Our target is a helix-turn-helix domain-containing protein, or possibly just one domain of it. The site we are looking at combines a helical surface, rich in arginine and lysine, with neighbouring strands and loops.

Here is the target sequence: MARINLDSNDYLGAKEAAVIWGKNEAYVRNSIRQSPKKWPKGSYRLFDNRQIVVTVEGMESATGEPDPRKNKTAAN

The binder is an antibody Fv, with a heavy chain (HC) and a light chain (LC), and it starts out like this: VH: EVQLEQSGAELMKPGASVKISCKATGYDFTNYAIEWIKQRPGHSLEWIGEINISNGDTYYNEKVKGKVTFTADASSNTAYMQLSSLTSEDSAVYYCARRGLDDHYWGQGTTLTVSS VL: DIELTQSPATLSVTPGDSVSLSCRASQSVDEYLHWYQQKSHESPRLLIKYASERESGIPSRFSGSGSGTDFTLSINSVETEDFGVYFCQQGWDLPFTFGGGTKLDIK

Here is the predicted structure of the unmutated complex.
């Protein structure tokens, strides 16, 4: 089983992902519920009904917009 | 706890309009959509559509195009469905619901009777 | 629209019997198929989510299986409180749709 690197920029909390893509903070949950077929398999996971983690691939597929961070130098 | 409380039963004449309310408590109203579901007596459930409270976006089932309008008032945590130009086909129980990824809460239903 | 076809329309059984209820989708809904129970004059109650995940508080005699287009709700050893109507619902594509229901009656 491959190791998972939790420091990777490829995994995002739902609220953080929404902010990065310029969406409201409920965007990710509402998008998954309304249009699950836009989210590739394995691109999100729900933890204990309150926490959603997504992949960059998931956000790009669901929004149709590339990761906005690829051309930015902003600090966290 | 999450609760959805709907307005009371309505008896209406054909051609009138009616507005059914759905008051939400127990969660952040603006973070979830409110769905509306119709059930005619002896029939299955029919998903009418939903309003996304966070941005006001609506989706209407094509079968109800021009019949229903969804609105919401975030200050009172209340969603509304207005039905216009009522006919006997609109006689049904109407439910509001809040569906998350892992849960689904339903209002108690509002019975609408349209009779001449 | 994705059409859900439930069969049979009615099951008449004696308490203690085991039953299976079918729901077939007109196109794949992956695992986004949910089962509800509705008793007379009540709101629907969620039983099974995502084809096979039992909702909290639902007795273990209820189980769900399937993916894609063919789904089954099983009730092992039916109890008198289980009589009512069972609906499937797909949450895969808009507009969301329900099946026509299976009525579970006492024989």
């Amino acid at each position: 089983m491959a190791r998972i690197n939790l420091d990777s920029n490829d995994y995002l909390g739902a609220k953080e992902a929404a902010v990065i893509w310029g969406k409201n903070e409920a965007y990710v949950r509402n998008s998954i519920r309304q249009s699950p077929k836009k989210w590739p398999k394995g691109s999100y996971r729900l933890f204990d009904n309150r926490q959603i983690v997504v992949t960059v691939e998931g956000m790009e597929s669901a929004t149709g917009e590339p990761d906005p961070r690829k051309n930015k130098t902003a600090a966290n | 706890e999450v609760q959805l409380e709907q307005s009371g039963a309505e008896l209406m004449k054909p051609g009138a309009s009616v507005k059914i309310s759905c008051k939400a408590t127990g969660y952040d109203f603006t973070n979830y959509a409110i769905e509306w579901i119709k059930q005619r007596p002896g029939h299955s459930l029919e998903w009418i559509g939903e309003i996304n409270i966070s941005n006001g976006d609506t989706y209407y089932n094509e079968k109800v195009k021009g019949k229903v309008t969804f609105t919401a008032d975030a200050s009172s945590n209340t969603a509304y469905m207005q039905l216009s130009s009522l006919t006997s086909e609109d006689s049904a129980v109407y439910y509001c619901a809040r569906r998350g990824l892992d849960d689904h809460y339903w209002g108690q239903g509002t019975t609408l009777t349209v009779s001449s | 629209d994705i059409e859900l076809t439930q069969s049979p329309a009615t099951l008449s059984v004696t308490p203690g019997d085991s039953v299976s209820l079918s729901c077939r989708a007109s196109q794949s809904v992956d695992e986004y198929l949910h089962w509800y129970q509705q008793k007379s004059h009540e709101s629907p109650r969620l039983l099974i989510k995502y084809a096979s995940e039992r909702e909290s508080g639902i007795p273990s005699r209820f189980s769900g299986s399937g993916s894609g287009t063919d789904f089954t709700l099983s009730i092992n050893s039916v109890e008198t409180e289980d009589f009512g109507v069972y609906f499937c619902q797909q949450g895969w594509d808009l507009p969301f749709t329900f099946g026509g229901g299976t009525k579970l009656d006492i024989k």

Numbering runs sequentially along each chain, and residues without HC or LC belong to the target. Every structure and binding effect here is a model prediction, and none is an experimental finding. Each trial mutates the best design so far, which I call the reference.

We begin with LC Tyr32 to Glu. This CDR-L1 tyrosine rests against Pro36 and hydrogen bonds to Tyr44. Versus the reference, our starting design, the variant is predicted to be a far weaker binder. It has no reliable pose. One possible reason is that a negative charge sits poorly beside the nonpolar proline and the already acidic LC Asp30.

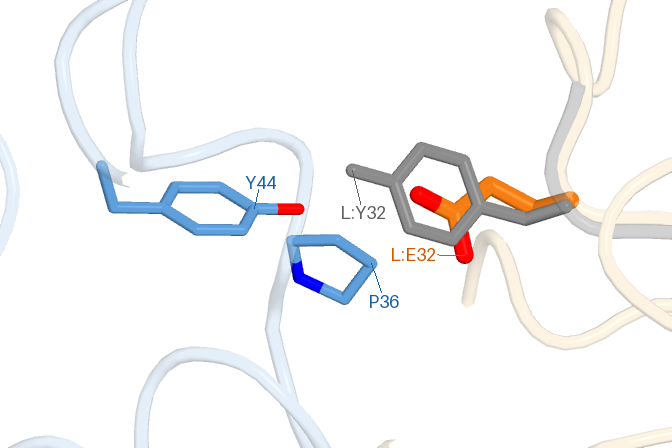
LC Tyr32 to Glu, overlaid on the earlier pose near Pro36 and Tyr44, with the old side chain gray, the new one orange and target residues blue. In every panel, a dashed line is a polar contact in that particular model; the text follows the consensus of the predictions, so the two can differ.

Next comes HC Leu101 to Ser, in CDR-H3. The leucine nestles among Arg29, Ile32, Arg33 and Ile52. Relative to the reference, predicted binding deteriorates sharply. The complex no longer has a clear arrangement. Those isoleucines and the carbon stems of the arginines offer a greasy surface, which a small polar serine probably cannot cover.

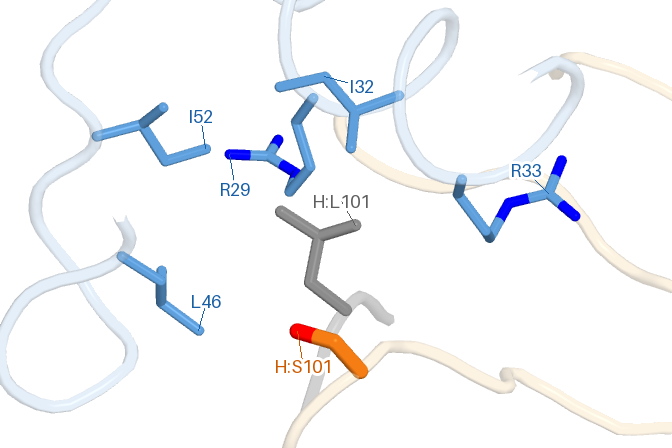
HC Leu101 to Ser, overlaid on the earlier pose among Arg29, Ile32, Arg33, Leu46 and Ile52.

One position back, we try HC Gly100 to Ser. The glycine only grazes Arg33. The variant comes out as a much worse predicted binder than the reference, with no dependable pose. So light a contact hardly explains that. Perhaps there is no room for a side chain, or the loop needs a backbone shape that glycine adopts most easily.

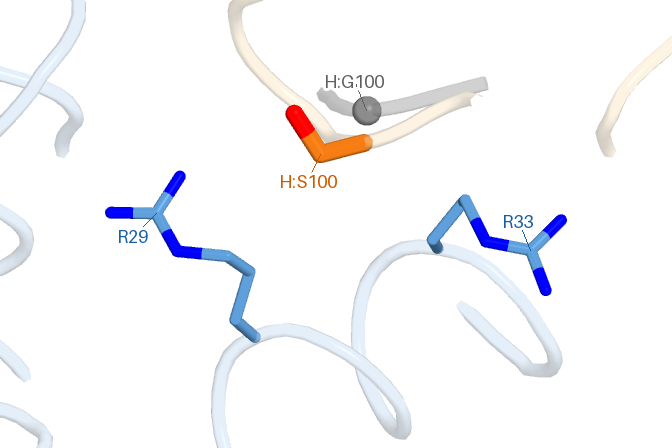
HC Gly100 to Ser, with Arg29 and Arg33.

Staying in CDR-H3, we take HC Asp102 to Tyr. The aspartate lies against Leu46 and Asn49. Next to the reference, this variant is expected to bind better, and it becomes the new reference. The tyrosine packs against Leu46 and Arg50 and hydrogen bonds to the backbone of Phe47. Salt bridges also appear from HC Glu35 to Arg33 and from HC Asp103 to Arg50. HC Arg99 loses its side-chain contact with the like-charged Arg33, and HC Leu101 lets go of Ile52. A ring plausibly suits the leucine surface better than a carboxylate does, and the rearranged charges may help too.

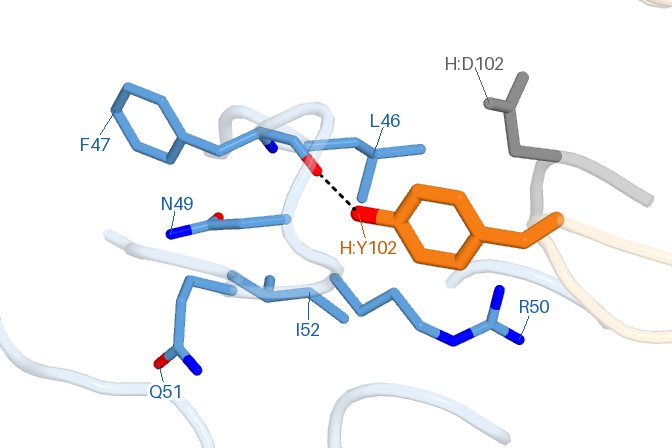
HC Asp102 to Tyr, with Leu46, Phe47, Asn49, Arg50, Gln51 and Ile52.

Now to CDR-H2, for HC Asn52 to Ser. This asparagine just brushes Asn30. Versus the reference, the serine variant is predicted to be much the weaker binder, and its placement on the target is uncertain. The contacts don't account for this, though the asparagine may help shape its own loop.

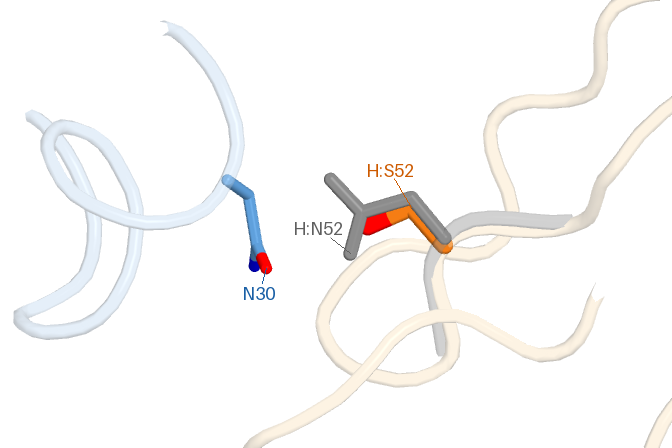
HC Asn52 to Ser, overlaid on the earlier pose beside Asn30.

In CDR-L3, we try LC Trp92 to Phe. The tryptophan lies across Pro36 and Lys37. Predicted binding stays about the same, so we keep the reference and its tryptophan. Phenylalanine holds on to Lys37 but no longer packs against Pro36, which suggests that a smaller ring along the lysine does most of the job.

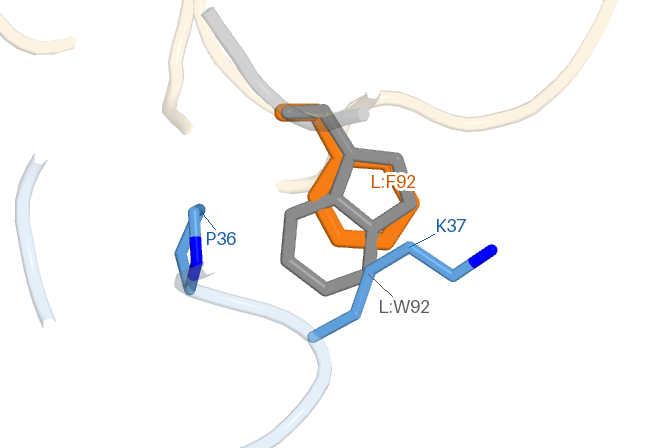
LC Trp92 to Phe, with Pro36 and Lys37.

Further along that loop is LC Phe96 to Asp. The phenylalanine presses against Gln34. This variant is modelled as a far worse binder than the reference, and no convincing pose emerges. A carboxylate might look attractive against a basic target, but here it probably sacrifices packing and buries a charge where the two antibody chains meet.

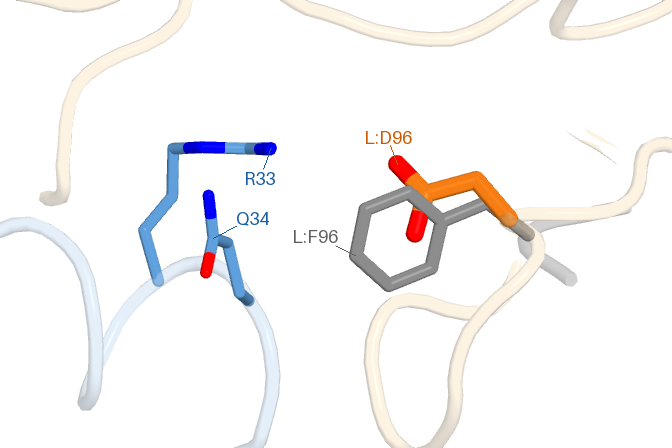
LC Phe96 to Asp, with Arg33 and Gln34.

The next trial combines LC Tyr32 to Ser with LC Phe96 to Tyr. The original residues contact Pro36 and Tyr44, and Gln34, respectively. Next to the reference, the pair is expected to bind far worse, without a settled pose. One mutation removes a ring and the other adds a hydroxyl to a possibly snug spot, and we cannot tell which matters.

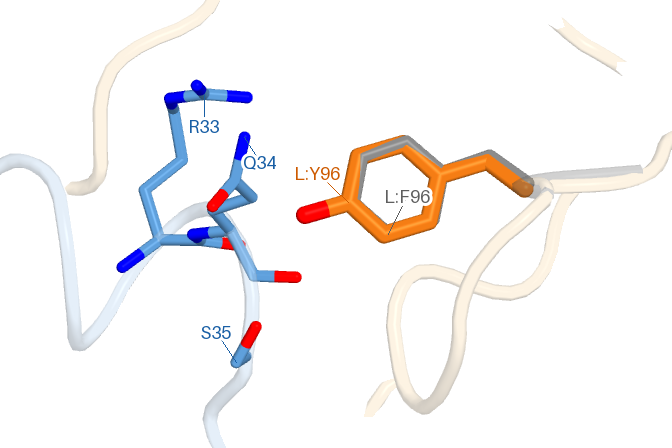
LC Phe96 to Tyr, overlaid on the earlier pose near Arg33, Gln34 and Ser35.

Back in CDR-H2, we have HC Glu50 to Tyr. The glutamate forms a salt bridge with Arg33, and it both hydrogen bonds to and packs against Gln34. Versus the reference, the variant is predicted to be far weaker. It cannot be placed with confidence. Tyrosine likely deprives Arg33 of a countercharge while crowding a closely fitted polar site.

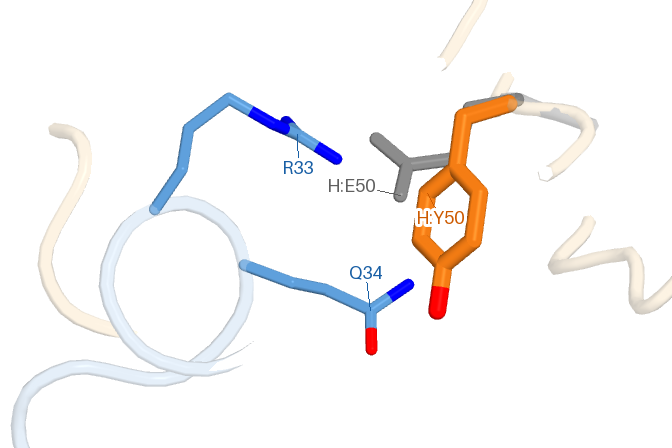
HC Glu50 to Tyr, overlaid on the earlier pose with Arg33 and Gln34.

In CDR-H1, we try HC Asn31 to Ile. The asparagine touches Ala26 and makes backbone hydrogen bonds with Arg29 and Asn30. Relative to the reference, computed binding falls steeply, and the pose becomes unreliable. Backbone bonds could in principle survive a side-chain swap, so my inference is that the branched, nonpolar isoleucine disturbs the loop's close approach to the helix.

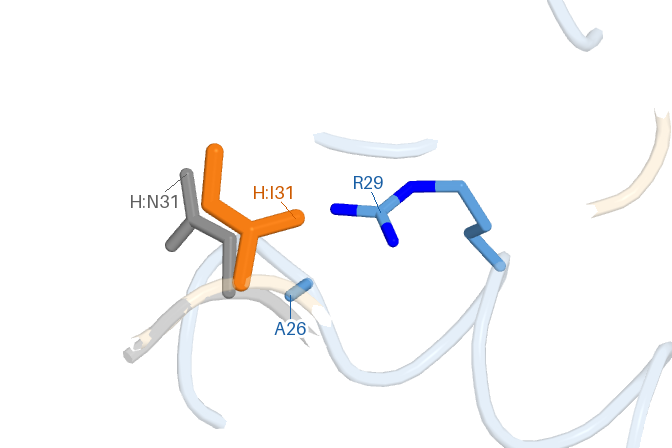
HC Asn31 to Ile, overlaid on the earlier pose near Ala26 and Arg29.

Now we pair HC Gly100 to Ile with LC Phe96 to Leu. The glycine skims Arg33, and the phenylalanine leans on Gln34. The variant is a much worse predicted binder than the reference, lacking any well-defined pose. That fits the idea that HC position 100 has little tolerance for side chains, but the leucine could also be responsible.

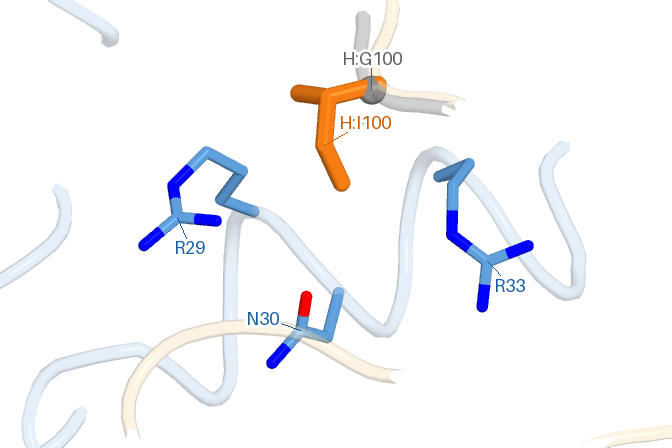
HC Gly100 to Ile, overlaid on the earlier pose with Arg29, Asn30 and Arg33.

Next is HC Tyr32 to Asn. This is the heavy chain's tyrosine, in CDR-H1, and it lies against Arg29. Compared with the reference, the variant is expected to bind worse. Asparagine makes no lasting contact with the target, and the salt bridge from HC Glu35 to Arg33 disappears. The ring probably gives Arg29 a broad face to rest on, steadying nearby interactions as well.

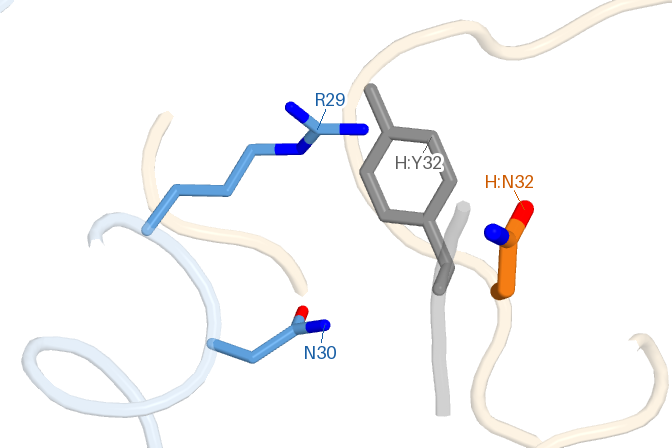
HC Tyr32 to Asn, with Arg29 and Asn30.

At the same position, we try HC Tyr32 to Val, again replacing the ring against Arg29. Versus the reference, this variant is predicted to be the weaker binder. Valine has no consistent target contact either. The HC Glu35 salt bridge goes, along with backbone hydrogen bonds from HC Asn31 to Arg29 and from HC Arg99 to Arg33. Being nonpolar is apparently not enough without the tyrosine's reach.

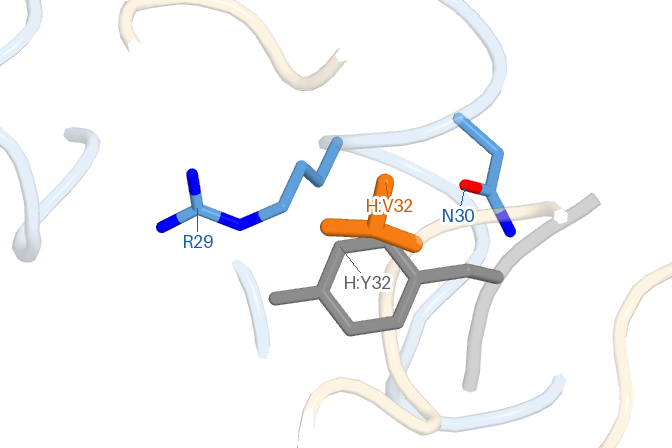
HC Tyr32 to Val, with Arg29 and Asn30.

Here we combine HC Asn31 to Ser with LC Tyr32 to Asn. The asparagine touches Ala26 and makes backbone bonds with Arg29 and Asn30, while the tyrosine contacts Pro36 and Tyr44. Relative to the reference, predicted binding improves, and both mutations are carried forward. The serine keeps the backbone bonds but drops Ala26. The new asparagine only brushes Pro36, without the bond to Tyr44, and HC Arg99 moves near Arg33 again. These contacts don't explain the gain, and neither mutation can be credited alone. We do learn that the LC tyrosine is dispensable in this combination.

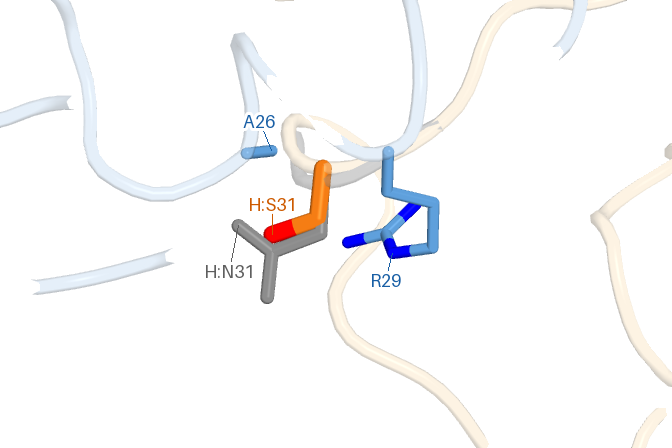
HC Asn31 to Ser, with Ala26 and Arg29.

We return to the ring against Arg29 with HC Tyr32 to His. The variant is modelled as a far worse binder than the reference, even though histidine still packs against Arg29. HC Tyr102 loses its hydrogen bond to the Phe47 backbone and picks up Asn49, while HC Leu101 regains Ile52. The smaller, more polar ring may let CDR-H3 shift, although the contacts don't fully explain so large a drop.

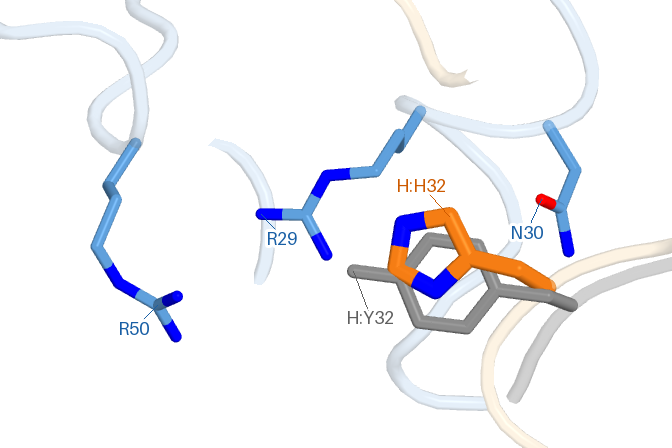
HC Tyr32 to His, with Arg29, Asn30 and Arg50.

Then comes HC Tyr32 to Asp together with LC Asp93 to Arg. The tyrosine supports Arg29, and the CDR-L3 aspartate packs against Lys37 and forms a salt bridge with it. Next to the reference, this variant is expected to bind far worse, and it finds no credible pose. Losing the ring and setting a positive charge against a lysine could both hurt, but this trial cannot separate them.

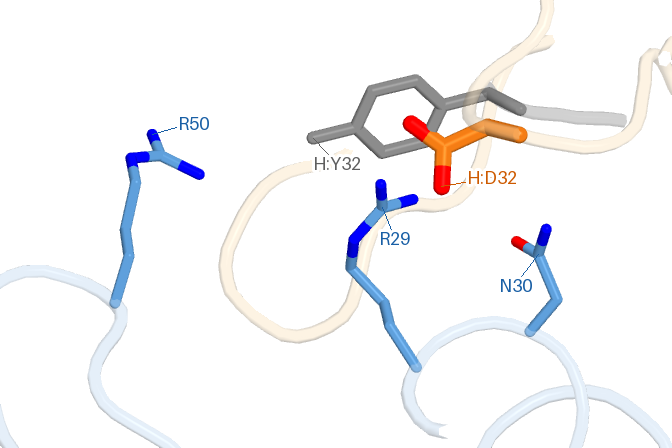
HC Tyr32 to Asp, overlaid on the earlier pose near Arg29, Asn30 and Arg50.

Next door in CDR-H1, we try HC Ala33 to Ile. The alanine makes only glancing contact with Asn30 and Arg33. Versus the reference, the variant is predicted to be the stronger binder, and it takes over as the reference. Isoleucine packs against Asn30 and Gln34, one helical turn apart. It probably fills space that alanine leaves open, a reminder that polar residues also offer surfaces to pack against.

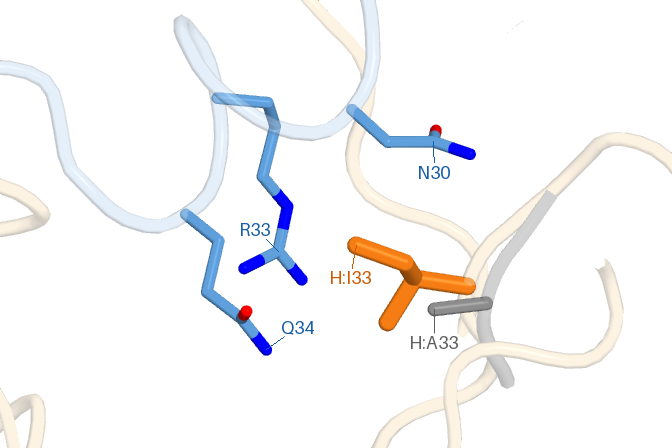
HC Ala33 to Ile, with Asn30, Arg33 and Gln34.

Over in CDR-L3, we take LC Gly91 to Thr. The glycine lightly touches Arg33 and Pro36. Relative to the reference, predicted binding deteriorates severely, leaving no trustworthy pose. Those faint contacts say little about why, but a branched side chain may crowd its neighbours or distort the loop.

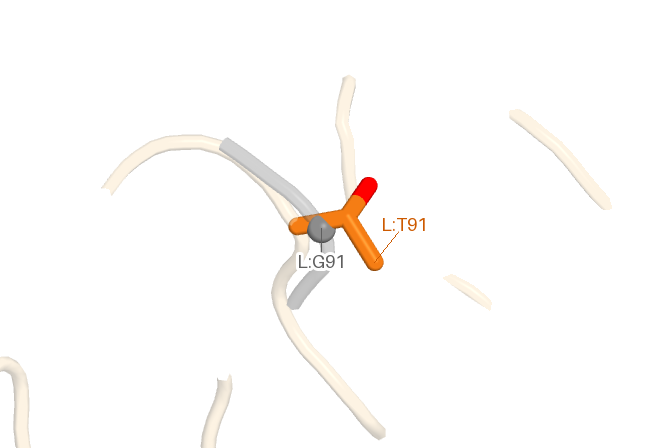
LC Gly91 to Thr, overlaid on the earlier pose, with no target residue close enough to be drawn.

The best design overall therefore carries HC Asn31 to Ser, HC Ala33 to Ile, HC Asp102 to Tyr and LC Tyr32 to Asn. It is predicted to bind far better than the starting design, with a confidently modelled interface.

Here is its sequence: VH: EVQLEQSGAELMKPGASVKISCKATGYDFTSYIIEWIKQRPGHSLEWIGEINISNGDTYYNEKVKGKVTFTADASSNTAYMQLSSLTSEDSAVYYCARRGLYDHYWGQGTTLTVSS VL: DIELTQSPATLSVTPGDSVSLSCRASQSVDENLHWYQQKSHESPRLLIKYASERESGIPSRFSGSGSGTDFTLSINSVETEDFGVYFCQQGWDLPFTFGGGTKLDIK

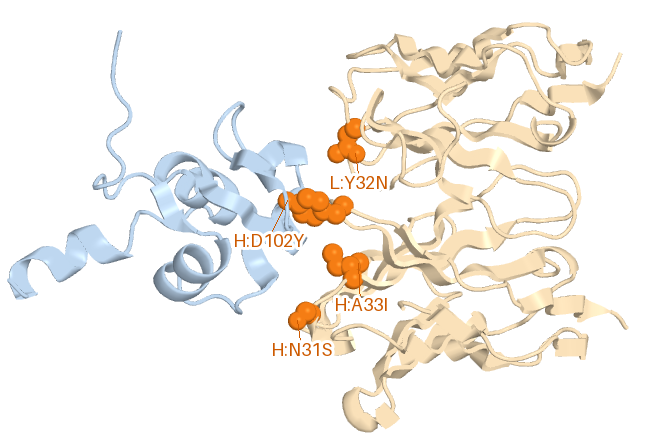
The whole final complex, with the target pale blue, the binder pale orange and the side chains that differ from the start as orange spheres.

So what does this target want? The predictions favor acidic partners for its basic residues. HC Glu35 and HC Glu50 meet Arg33, HC Asp103 meets Arg50, LC Asp93 meets Lys37, and LC Asp30 meets Lys41. Of these, only HC Glu50 is mutated alone, so the case for the others rests mainly on the modelled contacts.

Between those charges, the predictions favor well-fitted packing. That means leucine at HC position 101 against Arg29, Ile32, Arg33 and Leu46, and tyrosine at HC position 102, covering Leu46 and Arg50 and bonding to the backbone of Phe47 and Gln51. It means tyrosine specifically at HC position 32 for Arg29, with isoleucine at HC position 33 and phenylalanine at LC position 96 around Gln34. Either tryptophan or phenylalanine serves at LC position 92, along Lys37. Small, neutral, polar residues suit HC position 31 and LC position 32, at least as the serine and asparagine pair.

Finally, the predictions argue against adding side chains at HC Gly100 or LC Gly91, shortening HC Asn52, or putting a branched hydrophobe at HC position 31. They also argue against carboxylates at LC positions 32 and 96: even on this basic surface, negative charge seems to belong where a lysine or arginine is placed to meet it.